# A nanobody against a cupin domain

The target, a cupin type-1 domain-containing protein: MPINKEGKVDKGWGYELIFASNDLYCGKIMVFNRKGAKFSMHYHAKKDESWFVNAGKFLLSWIDTKDATLYTKELNEGDTWRNIPFLPHQVQCLTDNGSITEVSTADDPNDNYRIIKGDNQTSPATTEEK

The starting nanobody (VHH): EVQLVESGGGVVQPGGSLRLSCAASGFTGSILITYWYRQAAGIERELIASIISSGSSHYVDSVKGRFTISRDNSENTMYLQMNSLRAEDTGLYYCTAFILLRTPSGEVPGVYWGQGTLVTVSS

Structure prediction before any mutation:
């Protein structure tokens, strides 16, 4: 059975441990290394993913494409969440450490459409001229 | 105050084309994502296309290849080019924007809707 172990991928908010990746599916553990750590608000064009909160607390934000409204929810240990394609989403770790398991369809680094920069931004997206 | 104003709707024969515009004004900040929705009588409003600030766009299958969403970053104006129109494309078309407002106390996200522009495709 082909198993692609992708290993550790460092991020500004912590790291990902990819324990399976192939043409059909991907499994990874996202580890957040500090209170306030967050990844970008983004969506995927193809990837369908589900999360399980292993440890810590998170503020989830998403835009519901049925009504274009920004919603938030606290995710706690044992909670689950699904991001369907084209659903913008972001989490911010509310605890000193946090961990989320993600299972998904096949992973593609180019299938990541960022809307708001994550992590340590006092002014995400910075100034944009109008 | 933030305003989104759609224009360009009208009556057109099947197979025809229309170009919808959505002009955004009344704010300082960034339009991060634009959506176009449509609503036919008696049906729930449906998302049909989206575009993010980098220019990447997405379409539902029913309009893919016929509709093109675009934006003019210099003028805060978003467009929907609709080609090969069909009777089932008839409806009220809404522009929506997710905007990061720049305020004295920081950046505040918000979602804003236009009033809609009517598209009628009739033989």

The site combined target strand residues, including Y43, I63, A68, L70, Y113, I115 and I116, with loop residues such as T65, D67 and F86. The binder met this largely nonpolar surface with all three CDRs and part of its framework. Numbering is sequential along each chain, and residues belong to the binder unless marked as the target's.

All structures were computed rather than measured, so every effect on binding is a prediction too.

## CDR3 and CDR2

The first mutant carried G110K, at a CDR3 glycine with no lasting target contact. With this edit in place, the binder was predicted to bind better than the starting design. The lysine found no steady partner either, so the contacts did not explain the gain. This mutant became the incumbent, the best design so far and the basis for further edits.

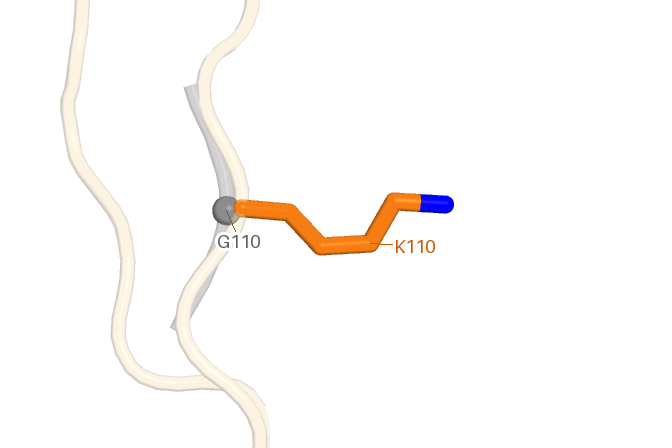
Binder edit G110K, with the old residue gray and the new one orange; target residues, blue in close-ups, were too distant to be drawn. Dashes in these pictures mark polar contacts in a single prediction; a bond that most other predictions lack is treated as absent in the text.

S56A and P109V changed a CDR2 serine lying against target Y113 and a CDR3 proline grazing target L70. The modelled complex was likely tighter than the incumbent's, and both edits were kept. A56 stayed on target Y113, while V109 brushed target I116. Framework E44 gained a salt bridge to target K66, although L32, L47 and F98 lost some packing. Alanine may have suited the aromatic ring better than a polar serine, but neither edit could be credited alone.

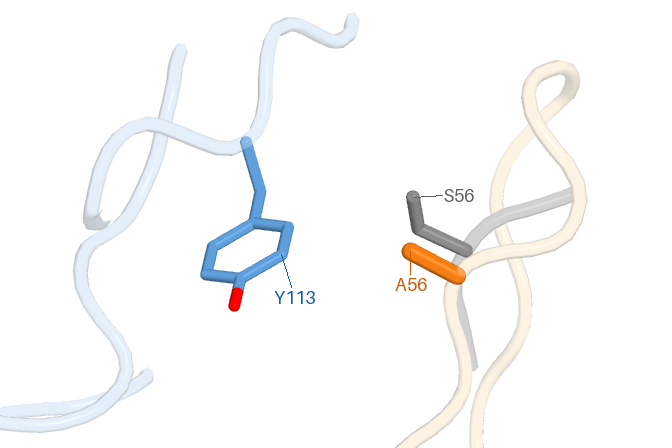
Binder edit S56A beside target Y113.

I52T and H58N both fell in CDR2. I52 had rested on target Y43 and Y113, while H58 had touched both of these and target F86, also hydrogen-bonding to target Y43. Binding was expected to be far weaker than the incumbent's. No reliable binding geometry emerged, so there were no new contacts to read. Shrinking both side chains may have left the aromatic patch poorly covered.

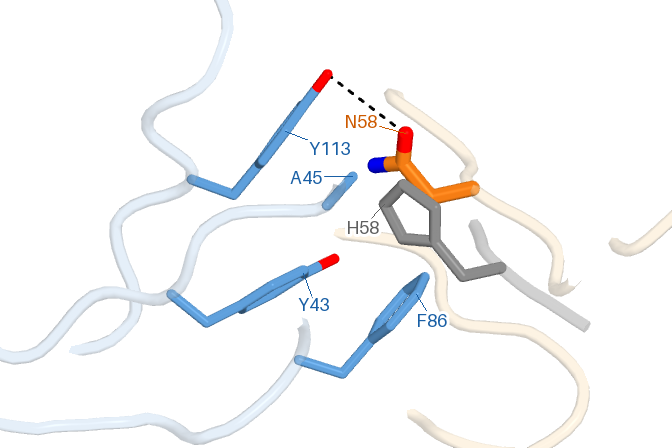
Binder edit H58N with target Y43, A45, F86 and Y113.

## The paired isoleucines and the aromatic patch

L32D and S50F replaced a CDR1 leucine against target I116 and a CDR2 serine that only skimmed target Y43. With these edits, the binder was predicted to bind far worse. D32 lay against target I115 and I116, and F50 reached target Y43 and F86. Burying a carboxylate beside isoleucines is costly, and the new ring may have crowded its neighbours; either could have caused the loss.

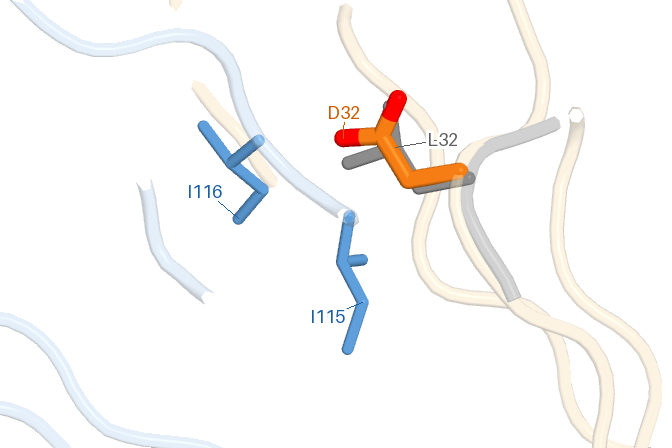
Binder edit L32D with target I115 and I116.

The next mutant paired H58N, at the histidine on the aromatic patch, with L101P, at a CDR3 leucine without steady target contact. The computed complex was likely much looser than the incumbent's. N58 retained only target F86, losing the hydrogen bond, and P101 made no lasting contact. Proline restricts the backbone and might have distorted CDR3, so the loss could not be assigned to asparagine alone.

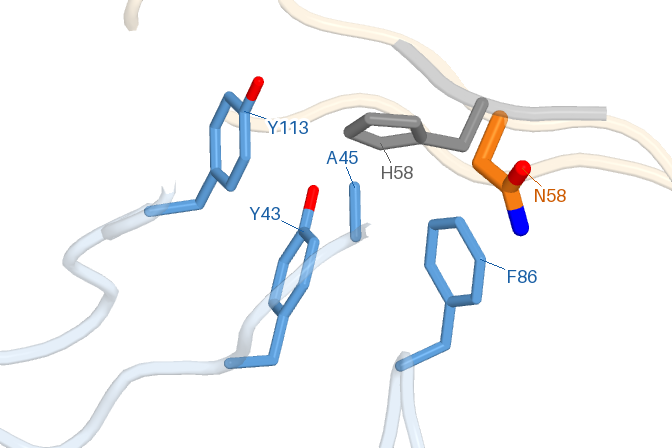
Binder edit H58N among target Y43, A45, F86 and Y113.

I33L and V109F altered a CDR1 residue touching target I115 and the valine that scarcely reached target I116. Expected binding was stronger than the incumbent's, and both edits were carried forward. L33 kept its contact, F109 settled against target I116, and L32 regained target I115. The larger ring plausibly filled nonpolar space beyond the reach of valine, although leucine may also have contributed.

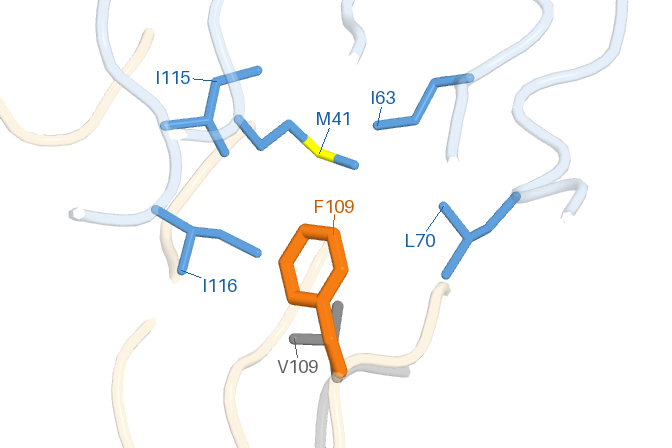
Binder edit V109F with target M41, I63, L70, I115 and I116.

S53N changed a CDR2 serine that had no steady partner on the target. With asparagine there, the binder was predicted to bind about the same, and the incumbent stayed. N53 was equally unengaged, consistent with a polar swap outside the packed interface.

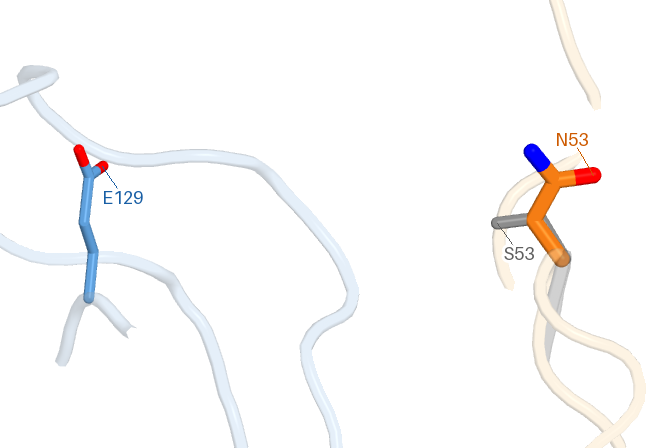
Binder edit S53N with target E129.

## The surface around target T65 and A68

L33I restored isoleucine against target I115, while F98W enlarged a CDR3 ring resting on target I63 and A68. The modelled complex was likely looser than the incumbent's. I33 held its contact, and W98 added target L70 and a hydrogen bond to the backbone of target A68. I52 gained target Y43, but Y37 lost its packing against target A68. The bulky indole may have displaced a neighbour, a reminder that added contacts need not improve fit.

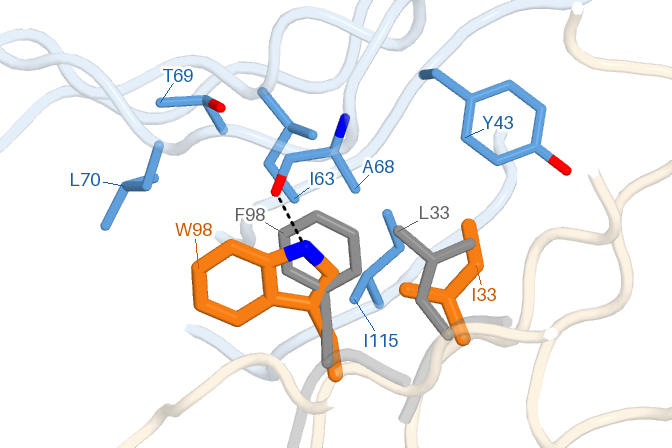
Binder edits F98W and L33I with target Y43, I63, A68, T69, L70 and I115.

Y35R and F109Y replaced rings lying against target T65 and I116, respectively. Binding was expected to be much weaker than the incumbent's. Y109 kept its partner, while R35 touched target A68 and hydrogen-bonded to the backbone of target D64. Y37 lost its hydrogen bond to target A68, and F98 exchanged that residue for target I115 and I116. A flexible, charged arginine was plausibly a poor substitute for a ring on this surface.

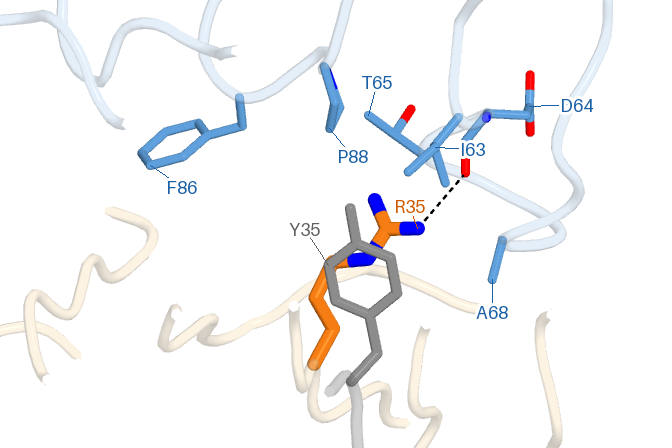
Binder edit Y35R with target I63, D64, T65, A68, F86 and P88.

L33D and F98Y changed the leucine on target I115 and the phenylalanine on target I63 and A68. With both in place, the binder was predicted to bind far worse. It could not be placed on the target with confidence. One reasonable inference was that aspartate paid a heavy price for shedding water beside an isoleucine.

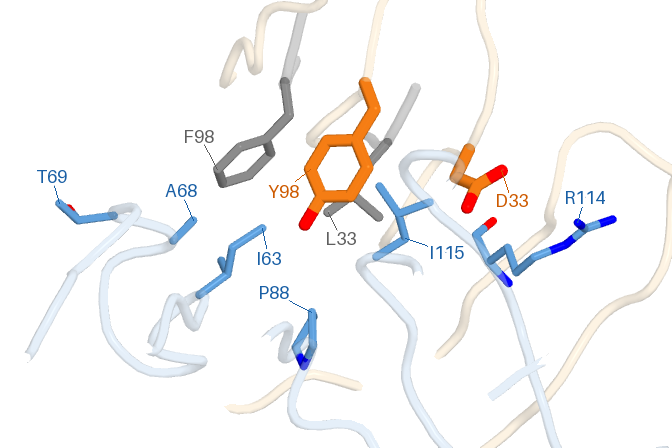
Binder edits F98Y and L33D with target I63, A68, T69, P88, R114 and I115.

F98Y, again at the ring on target I63 and A68, was then combined with S30T, at a CDR1 serine lacking steady contact. The computed complex was likely looser than the incumbent's. T30 remained unengaged, while Y98 kept the packing and hydrogen-bonded to the backbone of target A68. F109 gained target L70, but Y37 lost packing against target T65. As with tryptophan, the new bond may not have repaid the disturbance nearby.

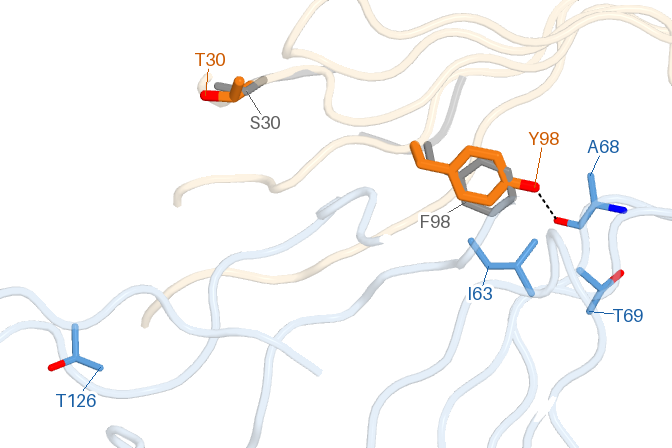
Binder edits F98Y and S30T with target I63, A68, T69 and T126.

Y35T and F98M removed the ring on target T65 and the ring on target I63 and A68. Expected binding fell far below the incumbent's. No dependable arrangement of the complex was found. A short threonine and a flexible methionine probably could not replace those broad, rigid surfaces, though their separate effects were unknown.

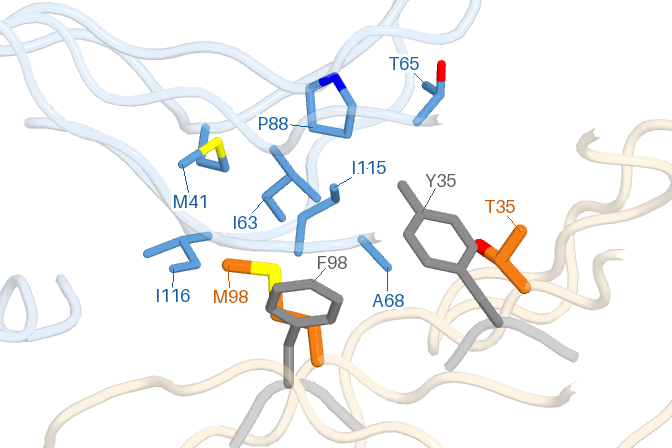
Binder edits F98M and Y35T with target M41, I63, T65, A68, P88, I115 and I116.

## Position 109 and the CDR2 contacts

A56S and F109P returned the residues on target Y113 and I116 to their starting identities. With these reversions, the binder was predicted to bind worse than the incumbent. S56 still touched target Y113, but P109 only grazed target L70, and Y35 and F98 shifted partners. Losing the ring against target I116 was a plausible cause, possibly alongside the more polar serine.

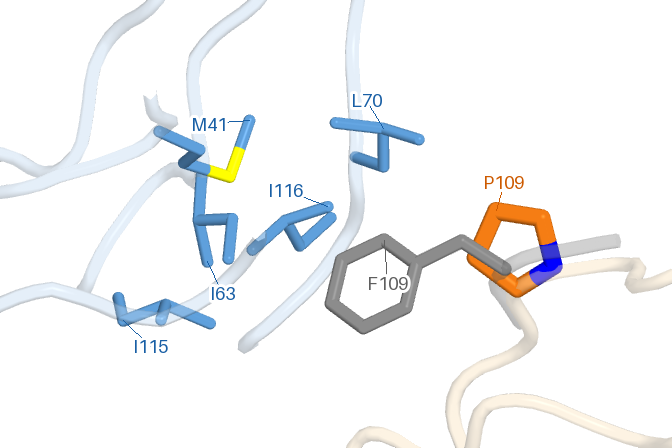
Binder edit F109P with target M41, I63, L70, I115 and I116.

F109Y alone added a hydroxyl to the ring on target I116. The modelled complex was likely about as tight as the incumbent's, and the edit was not kept. Y109 held the same contact, while packing shifted around target I63, A68 and L70. Either ring apparently served, which pointed to Y35R as the main liability in the earlier pairing.

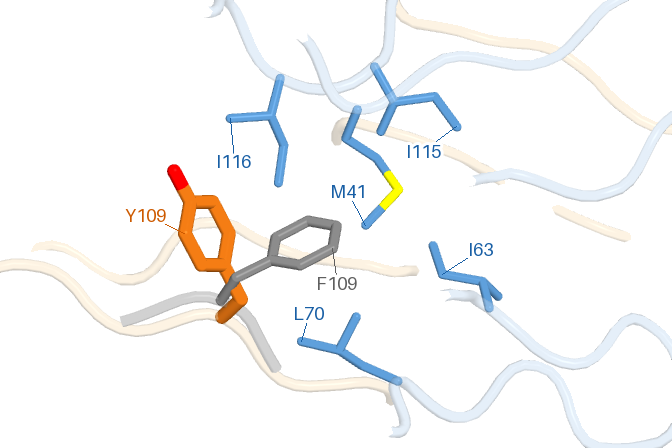
Binder edit F109Y with target M41, I63, L70, I115 and I116.

H58Q and F109V changed the histidine bonded to target Y43 and the ring on target I116. Binding was expected to be far weaker than the incumbent's. Q58 covered the aromatic patch and target A45, with its hydrogen bond now going to target Y113. V109 had no steady contact, and L32 lost target I115. Uncovering the paired isoleucines probably hurt, although glutamine may have added to the cost.

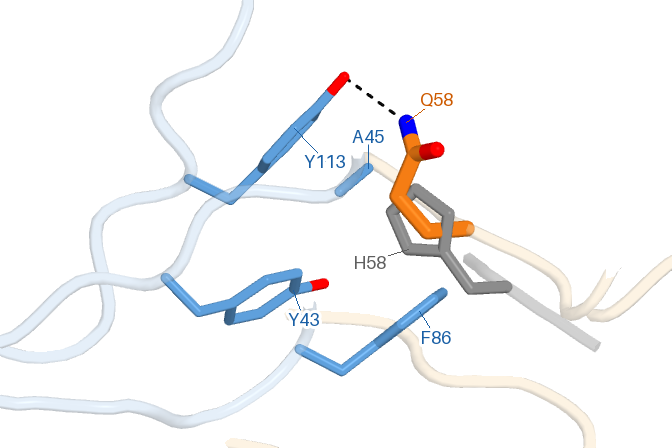
Binder edit H58Q with target Y43, A45, F86 and Y113.

H58N and F109Y edited the same positions, on the aromatic patch and target I116. With this pair, the binder was predicted to bind about the same, so the incumbent remained. N58 hydrogen-bonded to target Y43 and Y113 and lay against target A45, F86 and Y113. Y109 kept target I116. Y35 gained a hydrogen bond to the backbone of target F86, as Y37 lost its bond to target A68. Asparagine thus seemed acceptable here, suggesting that its earlier losses owed much to I52T and L101P, or to those combinations.

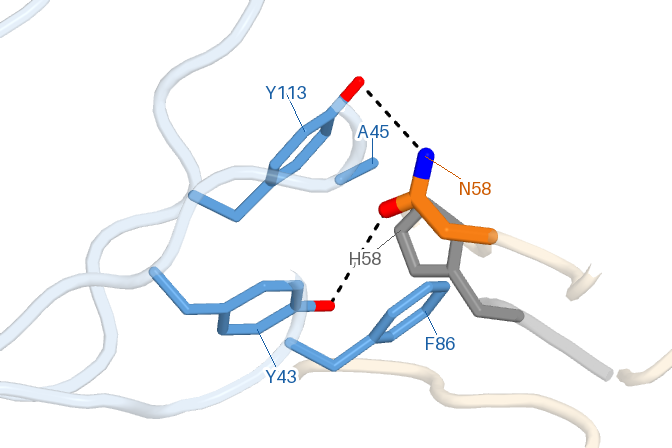
Binder edit H58N beside target Y43, A45, F86 and Y113.

## The whole interface

The best design was the incumbent established by I33L and V109F. Relative to the start, it carried I33L, S56A, P109F and G110K, and it was predicted to bind far better, with a confidently modelled interface.

Its sequence: EVQLVESGGGVVQPGGSLRLSCAASGFTGSILLTYWYRQAAGIERELIASIISSGASHYVDSVKGRFTISRDNSENTMYLQMNSLRAEDTGLYYCTAFILLRTPSGEVFKVYWGQGTLVTVSS

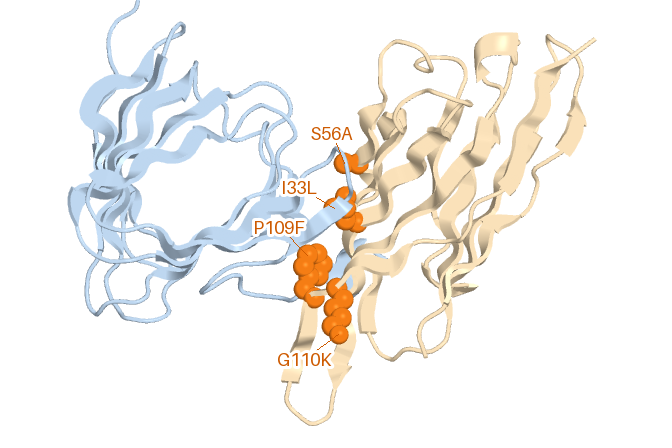
The final complex, with the target pale blue, the binder pale orange and side chains differing from the start as orange spheres.

The predictions favored nonpolar cover for target I115 and I116, supplied by L32, L33 and phenylalanine or tyrosine at 109. Around target I63, T65 and A68, they favored the rings of Y35 and F98. The unedited Y37, L47, T96 and W113 supported this region, with Y37 hydrogen-bonding to the target backbone and nearby E44 pairing with target K66.

On the aromatic patch, the favored set was I52, a small A56 and a residue at 58 able to pack and hydrogen-bond: histidine or, in one setting, asparagine. K110 improved predicted binding without an evident contact.

The predictions argued against charges at 32, 33 or 35, replacing F98, shrinking 109, and mutants bearing S50F, I52T or L101P. These warnings came from paired edits, so they applied most firmly to the combinations tried.